Designing a nanobody against a DUF1292 protein

The surface this nanobody covers is a stretch of beta strands and neighbouring loops, where acidic side chains lie among tyrosines and small hydrophobic residues. It belongs to a DUF1292 domain-containing protein from Lachnospiraceae. Every structure and every effect on binding described here is computed, and none has been measured.

The target sequence: MRVLLKNFETGDFYVKEAYEVSYGIVDVDTEQRAVVFELSDGTGDFGIKGLSPEEGNELVRKVAIQGYIDLTHYEDVYFEPYFDEDEE

The starting nanobody: QVQLVESGGGLVRTGGSLRLSCAASGSTSRPPRMKWYRQAPGLQREWIATIYRGGMTLYASSVEGRFTGSRENEETVYLYLNNLEPEDTAVYYCEVRDVEEGRSYWGQGTQVTVSS

Computed backbone of the complex, before any changes:
């Protein structure tokens, strides 16, 4: 699954490849929910928070069916690297 | 080559609590995520939670508010099961995916049985 993203500091587009996408709850107390993309290149995982159940499930469904998704309008993409560059 | 060992299952009454653990060992030195699934008799395996390396946990809606995932260290995670109901009766599995191989490794499972 290919994910199109935008670097909002430079304006450049870039692509990540995800092998899995999931929608779930990240904070039960605030009912915060996210879609999380698990990346194929081993650089990390990223997600979009604050989606309603309808929005999150539709995003997962769309990317699963068509094999790609355009996320260039999301400025606050949450990124969780596999290896923290600051762990020297 | 990853080996996973689940533990902590058992028989509890409705309303009871358990702590499951999953320990990873082998050539994958720092699995970026460890996932919990369960499978009740006659049903498909159900994803429950993913515990990411930084400790963030993503939960399936079916277990919202009753289960808590946590990471002890790079190789060990817990799943706290609270307010258990008979419908939670299942074999609970952990899973790690080796991204470079594209291969999933599974533990043997631990049985959780909730009596009324």
């Amino acid at each position: 699954m290919r994910v199109l993203l935008k670097n909002f500091e430079t304006g450049d587009f870039y692509v990540k490849e995800a092998y899995e996408v999931s929608y779930g709850i990240v904070d039960v107390d605030t009912e915060q929910r996210a879609v999380v993309f698990e990346l194929s290149d081993g650089t990390g995982d990223f997600g979009i928070k604050g989606l309603s159940p309808e929005e999150g499930n539709e995003l997962v469904r769309k990317v699963a069916i068509q094999g790609y998704i355009d996320l260039t309008h999301y400025e606050d993409v949450y990124f969780e690297p596999y290896f923290d560059e600051d762990e020297e | 080559q990853v080996q996973l060992v689940e533990s902590g299952g058992g028989l509890v009454r409705t309303g009871g609590s358990l702590r499951l653990s999953c320990a990873a060992s082998g050539s994958t030195s720092r699995p970026p995520r460890m996932k919990w699934y369960r499978q009740a008799p006659g049903l498909q395996r159900e994803w429950i939670a993913t515990i990411y390396r930084g400790g963030m946990t993503l939960y399936a809606s079916s277990v919202e508010g009753r289960f808590t995932g946590s990471r002890e260290n790079e190789e060990t995670v817990y799943l706290y099961l609270n307010n258990l109901e008979p419908e939670d009766t299942a074999v609970y599995y952990c899973e790690v995916r080796d991204v470079e191989e594209g291969r999933s490794y599974w533990g043997q499972g631990t049985q959780v049985t909730v009596s009324s």

Residues are numbered sequentially along each chain, with no antibody numbering scheme. Every mutation is in the binder, and each mutant is made from and compared with the incumbent, the best design so far.

1. What does Met56Arg do in CDR2? The modelled interface deteriorates, so the starting design stays. Methionine rests on the target's Tyr78, whereas arginine forms a salt bridge with the target's Glu80. Nearby, the binder's Tyr52, Leu58 and Tyr59 each lose a packing contact, though the first two find new ones. The added charge pair may not pay for this reshuffling.

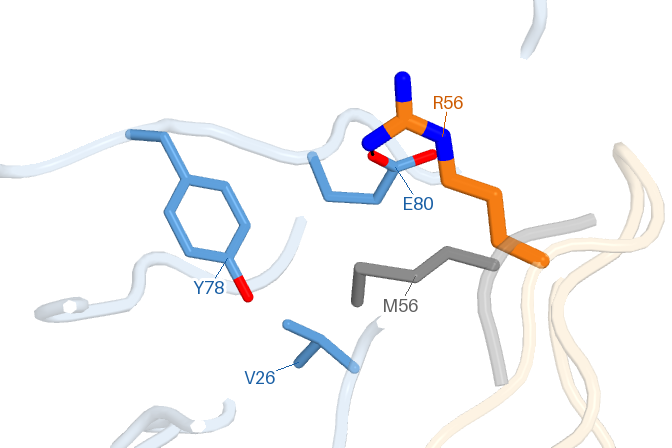
Met56Arg, with the old side chain in gray, the new one in orange and the target's Val26, Tyr78 and Glu80 in blue. In every panel, a dashed line is a polar contact in that particular model; the text follows the consensus of the predictions, so the two can differ.

2. How does the CDR1 pair Arg30Tyr/Arg33Asn fare? It comes out ahead in the prediction and becomes the incumbent. The binder's Arg33 formed salt bridges with the target's Glu38 and Asp45 and also touched its Tyr19 and Tyr82. The shorter asparagine hydrogen-bonds to both acids, and may fit between them more easily. Tyr30 only grazes the target's Gly42, where arginine had no steady partner. The paired change cannot show which mutation matters.

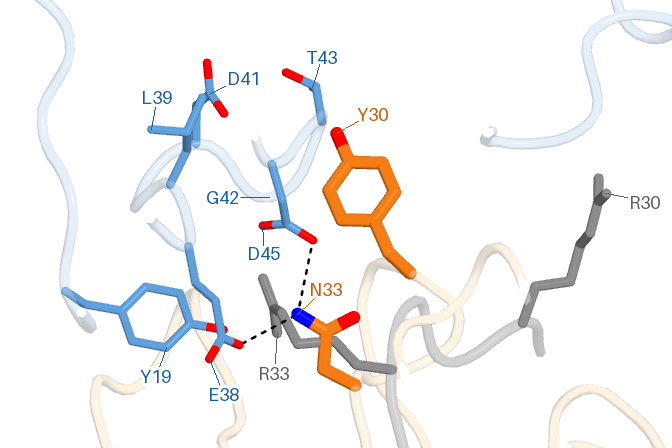
Arg30Tyr/Arg33Asn near the target's Tyr19, Glu38, Gly42 and Asp45.

3. What happens with Asn33Lys? This mutation is expected to hurt, and asparagine stays. Lysine turns the hydrogen bonds to the target's Glu38 and Asp45 into salt bridges, but the binder's Tyr52 loses its packing against the target's Val36 and Glu38, and Leu58 leaves the target's Ser22. A long side chain here may disturb CDR2 even when its charge is complementary.

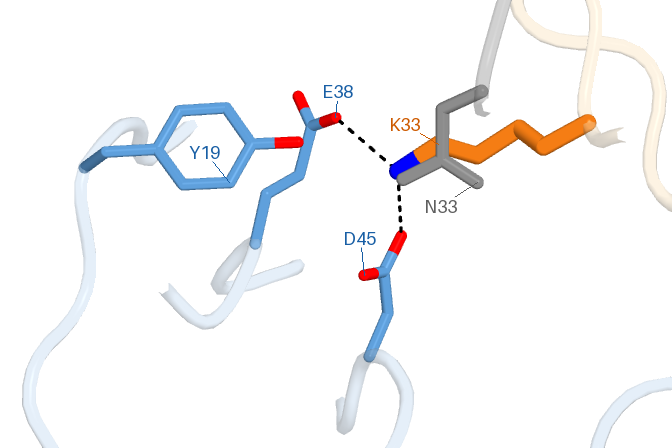
Asn33Lys beside the target's Tyr19, Glu38 and Asp45.

4. Where does Tyr30Gly/Thr57Val, spanning CDR1 and CDR2, leave the design? The prediction is about level, and the incumbent is kept. Glycine gives up only a glancing contact with the target's Gly42, while valine, like threonine, just brushes the target's Ile25 and Val26. Neither original side chain seems to contribute much.

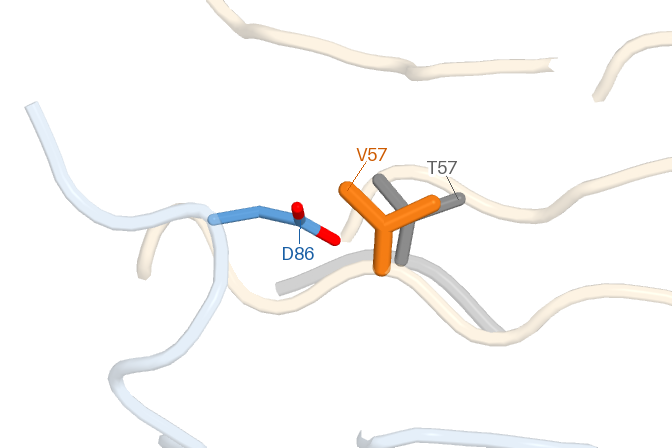
Thr57Val, shown with the target's Asp86.

5. What about Thr57Trp/Tyr59Arg in CDR2, together with Arg97Tyr in CDR3? The mutant falls far behind in the prediction and is dropped. Trp57 reaches the target's Val28, Arg59 keeps the backbone hydrogen bond and packing with its Ile25, and Tyr97 still lies against its Tyr19. The framework's Trp47 loses touch with the target's Ser22, but these contacts do not explain so large a decline.

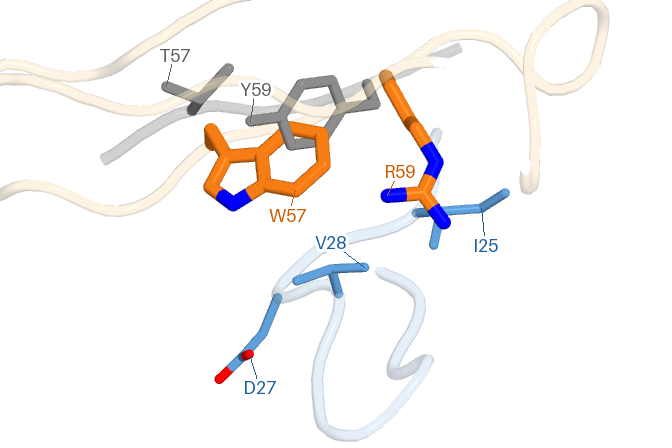
Thr57Trp/Tyr59Arg beside the target's Ile25, Asp27 and Val28.

6. How does the interface respond to Asn33Phe/Thr57Ala? It deteriorates sharply in the model, and the incumbent stands. No reliable binding arrangement emerges, so there are no new contacts to read. Phenylalanine cannot supply asparagine's hydrogen bonds to the target's Glu38 and Asp45, which makes it the likelier cause, although Ala57 is not tested separately.

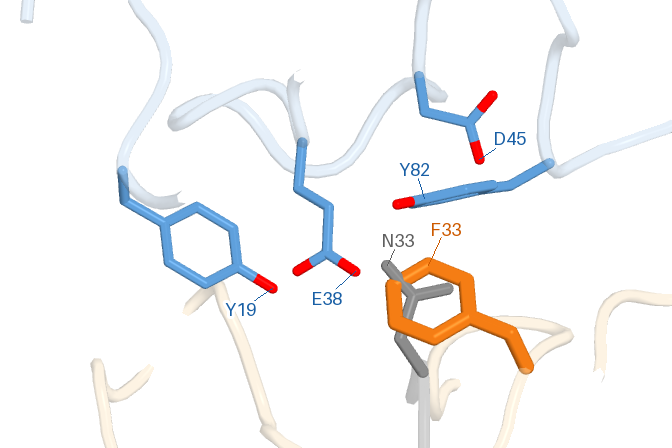
Asn33Phe with the target's Tyr19, Glu38, Asp45 and Tyr82.

7. What does Met56Arg do in the current incumbent? This time it is expected to help, and it is carried forward. Methionine here lies against the target's Val26, Phe79 and Pro81. Arginine instead forms salt bridges with both Asp45 and Glu80 of the target, while the binder's Asn33 lets go of Asp45. In the first mutant, arginine reached only Glu80. Replacing the binder's Arg33 may have freed Asp45 for a new partner, a reminder that a mutation's value depends on its surroundings.

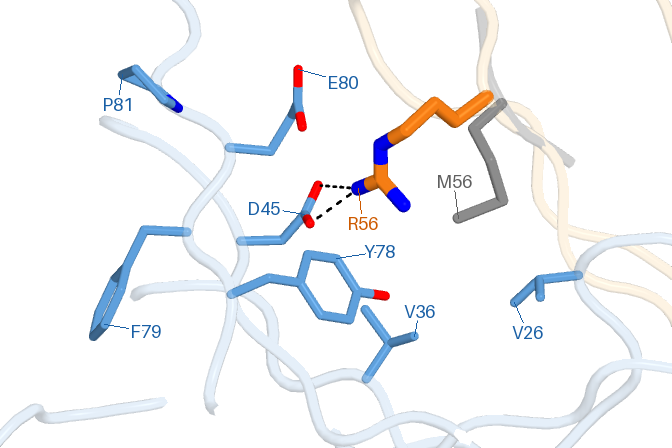
Met56Arg among the target's Val26, Asp45, Phe79, Glu80 and Pro81.

8. What follows from Arg56Ile at the same position? The mutant comes out behind in the prediction, so arginine remains. Isoleucine still touches the target's Glu80 but cannot form either salt bridge, and the binder's Asn33 and Arg53 lose their hydrogen bonds to the target's Tyr82. In this setting, the acidic patch appears to favor a positive partner.

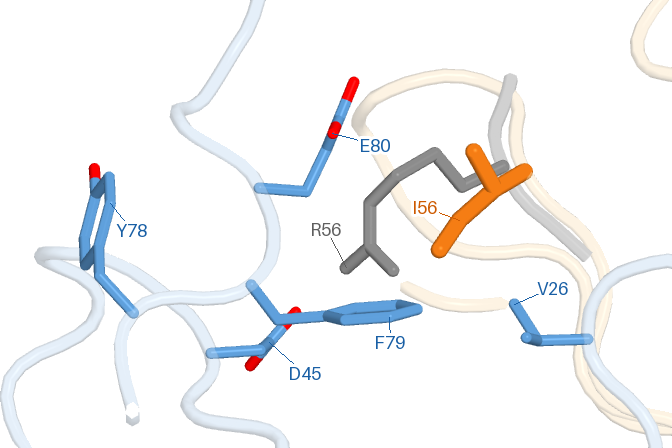
Arg56Ile near the target's Val26, Asp45 and Glu80.

9. How does Tyr30Phe/Val99Ile, in CDR1 and CDR3, compare? The modelled interface is essentially unchanged, and neither mutation is adopted. Phe30 meets the target's Phe83 just as tyrosine does, suggesting that the hydroxyl is dispensable. Ile99 retains valine's contacts with the target's Tyr19 and Gly42 and loses those with Ser40 and Asp41, at no apparent net cost.

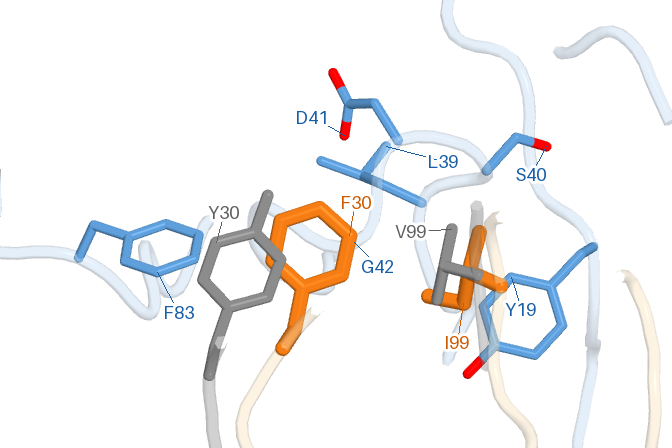
Tyr30Phe/Val99Ile with the target's Tyr19, Ser40, Asp41, Gly42 and Phe83.

10. What is the effect of Tyr52Phe/Arg53Phe in CDR2? The modelled interface improves, giving a new incumbent. Phe52 keeps tyrosine's packing on the target's Val36, Glu38 and Asp45. Phe53 stays against the target's Tyr82 but lacks arginine's hydrogen bond to that residue's backbone and its contact with Phe83, which the binder's Pro31 now touches. A ring may suit this aromatic loop, though the contacts offer no clear explanation and neither mutation can take sole credit.

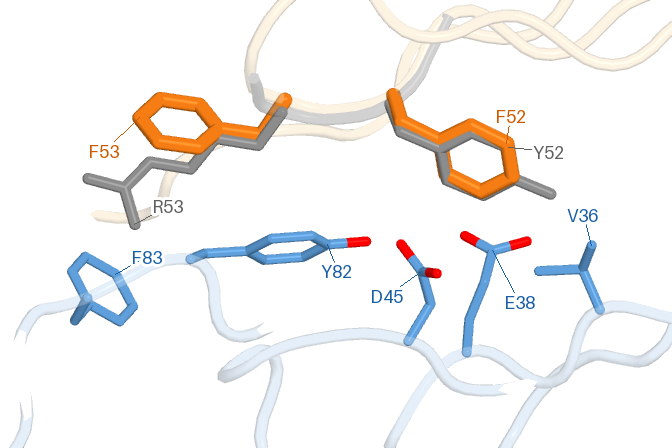
Tyr52Phe/Arg53Phe against the target's Val36, Glu38, Asp45, Tyr82 and Phe83.

11. And Arg56Leu/Leu58Val, further along CDR2? The pair is expected to hurt and is set aside. Leu56 trades the salt bridge with the target's Asp45 for packing on its Val26 and Val36. The shorter Val58 still reaches the target's Gly24, Val26 and Val36, but no longer Ser22 or Ile25. The lost charge, the reduced coverage or both could be responsible.

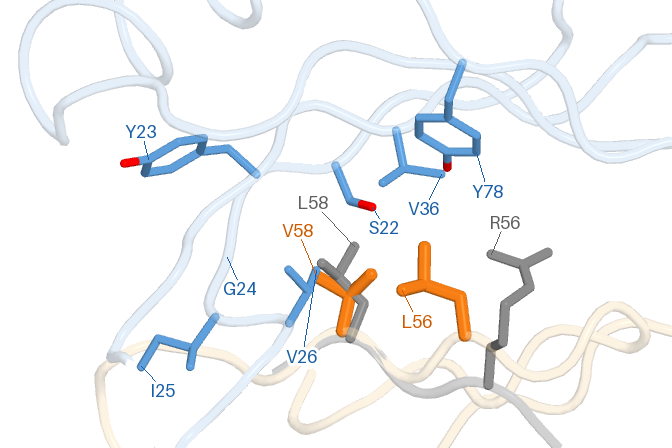
Arg56Leu/Leu58Val over the target's Ser22, Gly24, Ile25, Val26 and Val36.

12. What does Thr57Ile/Val99Tyr bring? The prediction hardly moves, so the incumbent holds. Ile57 remains at the fringe of the target's Ile25 and Val26. Tyr99 adds the target's Asp41 to valine's contacts with Tyr19 and Gly42, while the binder's Pro31 slips off the target's Phe83. The gain and the loss may cancel.

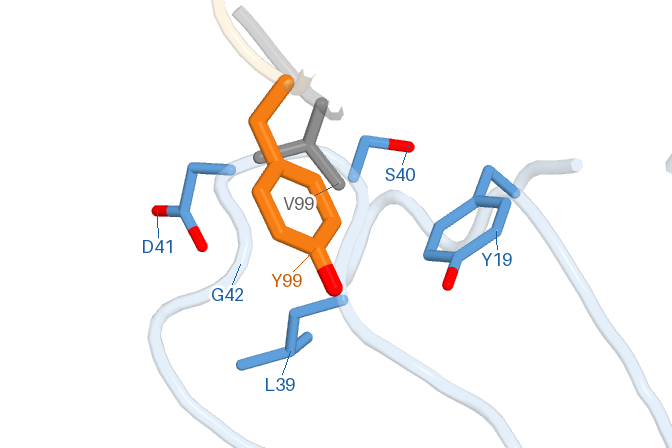
Val99Tyr beside the target's Tyr19, Ser40, Asp41 and Gly42.

13. How does Lys35Gln in CDR1 turn out? It is expected to hurt badly, and lysine is retained. The binder's Lys35 forms salt bridges with the target's Glu20 and Glu38, and with neutral glutamine the model cannot place the nanobody confidently. As this is a single mutation, it is good evidence that the lysine anchors the predicted complex, probably through its charge.

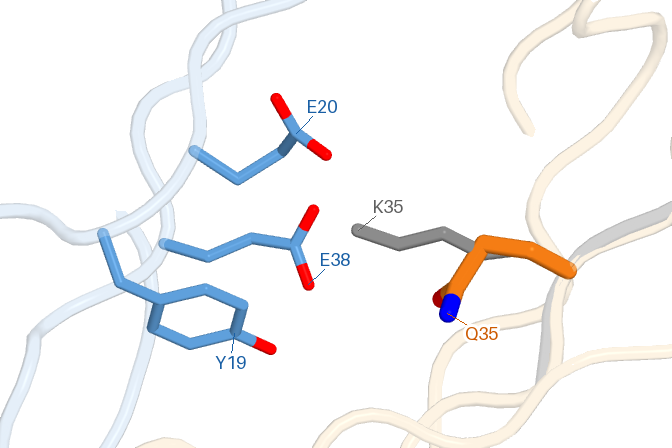
Lys35Gln, overlaid on the incumbent's pose, with the target's Tyr19, Glu20 and Glu38.

14. What comes of Pro31Tyr/Asn33Lys, both in CDR1? The modelled interface deteriorates severely, and the mutant is discarded. In the incumbent, Pro31 touches the target's Phe83 and Asn33 hydrogen-bonds to its Glu38 and Tyr82, but the mutant has no dependable docked structure. Lysine has already been unfavorable here, and exchanging a rigid proline for a large ring may further unsettle the loop.

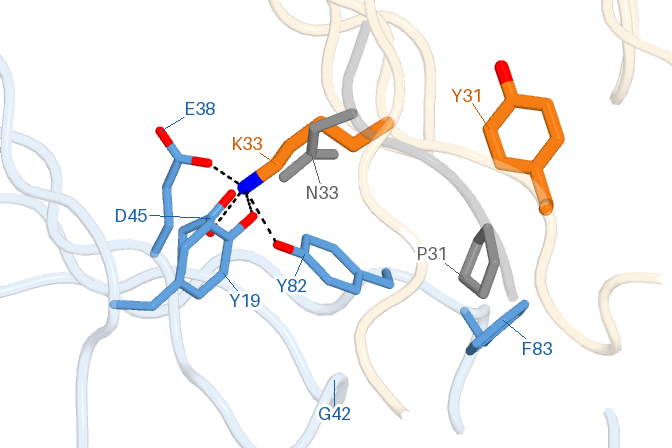
Pro31Tyr/Asn33Lys near the target's Glu38, Asp45, Tyr82 and Phe83.

15. What if Tyr30Arg restores the starting residue? The prediction is roughly a tie, and tyrosine stays. Tyr30 has no steady partner in this incumbent, whereas arginine lies against the target's Phe83, as Phe53 of the binder now does too. Position 30 looks tolerant, which suggests that Asn33 was the more useful half of the second mutant.

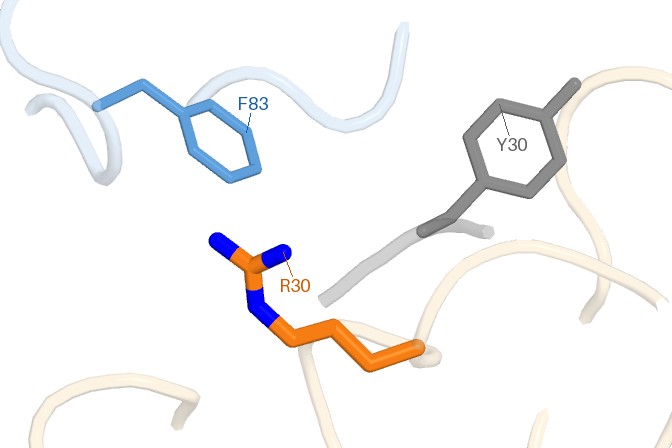
Tyr30Arg next to the target's Phe83.

16. How does the combination Tyr30Arg/Pro31Ile/Val99Tyr perform? It comes out ahead in the prediction and takes over as incumbent. Arg30 meets the target's Phe83, while Ile31 gives up proline's contact there. Tyr99 hydrogen-bonds to the target's Tyr19 and covers Ser40 and Asp41 as well as Gly42, and the binder's Pro32 gains the target's Tyr82. Arg30 and Tyr99 each appeared in a neutral mutant earlier, so Ile31 may help the loops settle, but its effect is not isolated.

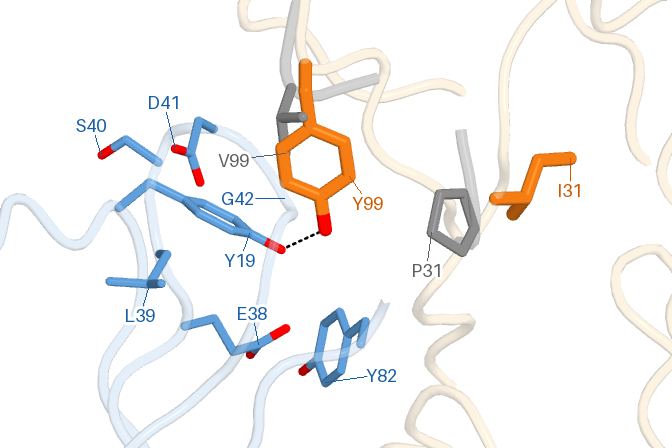
Pro31Ile/Val99Tyr with the target's Tyr19, Ser40, Asp41, Gly42 and Tyr82.

17. What does Asn33Arg/Arg97Ser do across CDR1 and CDR3? It lands far behind in the prediction and is not kept. Arginine at 33 forms a salt bridge with the target's Glu38 and a hydrogen bond to its Tyr19, but loses asparagine's hold on Tyr82. Ser97 still touches the target's Tyr19, with a much smaller, uncharged side chain. Either change could account for the decline.

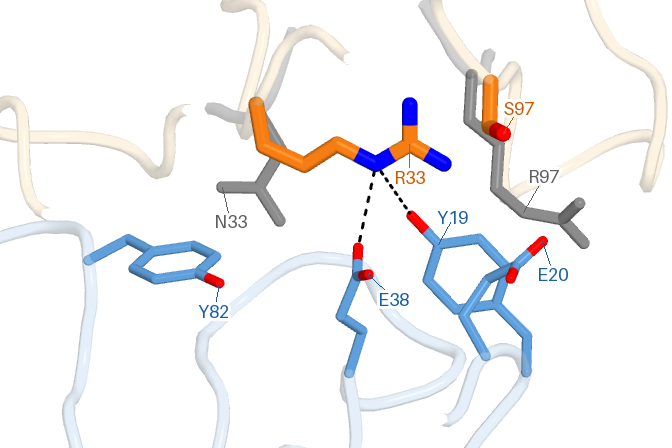
Asn33Arg/Arg97Ser among the target's Tyr19, Glu20, Glu38 and Tyr82.

The best design overall is mutant 16, which carries Pro31Ile/Arg33Asn/Tyr52Phe/Arg53Phe/Met56Arg/Val99Tyr relative to the start. It is predicted to be far better than the starting nanobody, and its interface is modelled with confidence.

Its sequence: QVQLVESGGGLVRTGGSLRLSCAASGSTSRIPNMKWYRQAPGLQREWIATIFFGGRTLYASSVEGRFTGSRENEETVYLYLNNLEPEDTAVYYCEVRDYEEGRSYWGQGTQVTVSS

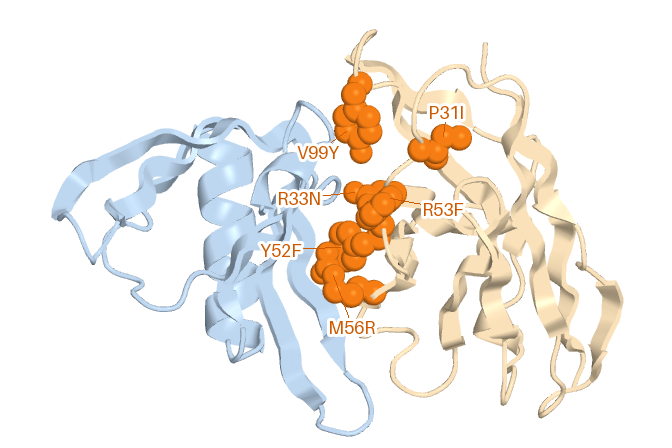
The whole final complex, with the target in pale blue, the binder in pale orange and side chains that differ from the start as orange spheres.

The predictions favor positive charge in particular places on the binder: Lys35 facing the target's Glu20 and Glu38, and Arg56 facing its Asp45 and Glu80. Arg56 helps only in the background carrying Asn33, a compact polar residue that ends up hydrogen-bonded to the target's Glu38 and Tyr82.

Around these charges, the favored design relies on packing. The binder's Phe52 covers the target's Val36, Phe53 and Pro32 meet its Tyr82 and Phe83, and Leu58 spans the strand from Ser22 to Val26. Binder Tyr59 pairs backbone to backbone with the target's Ile25, while Arg97 and Tyr99 lie against its Tyr19. Binder position 30 accepts varied side chains, and 57 tolerates valine or isoleucine.

The predictions argue against removing the charge at 35, putting a long or bulky residue at 33, or exchanging Arg56 for a hydrophobic side chain. They also suggest caution over shortening Leu58 or replacing Arg97, although those changes are tested only alongside others.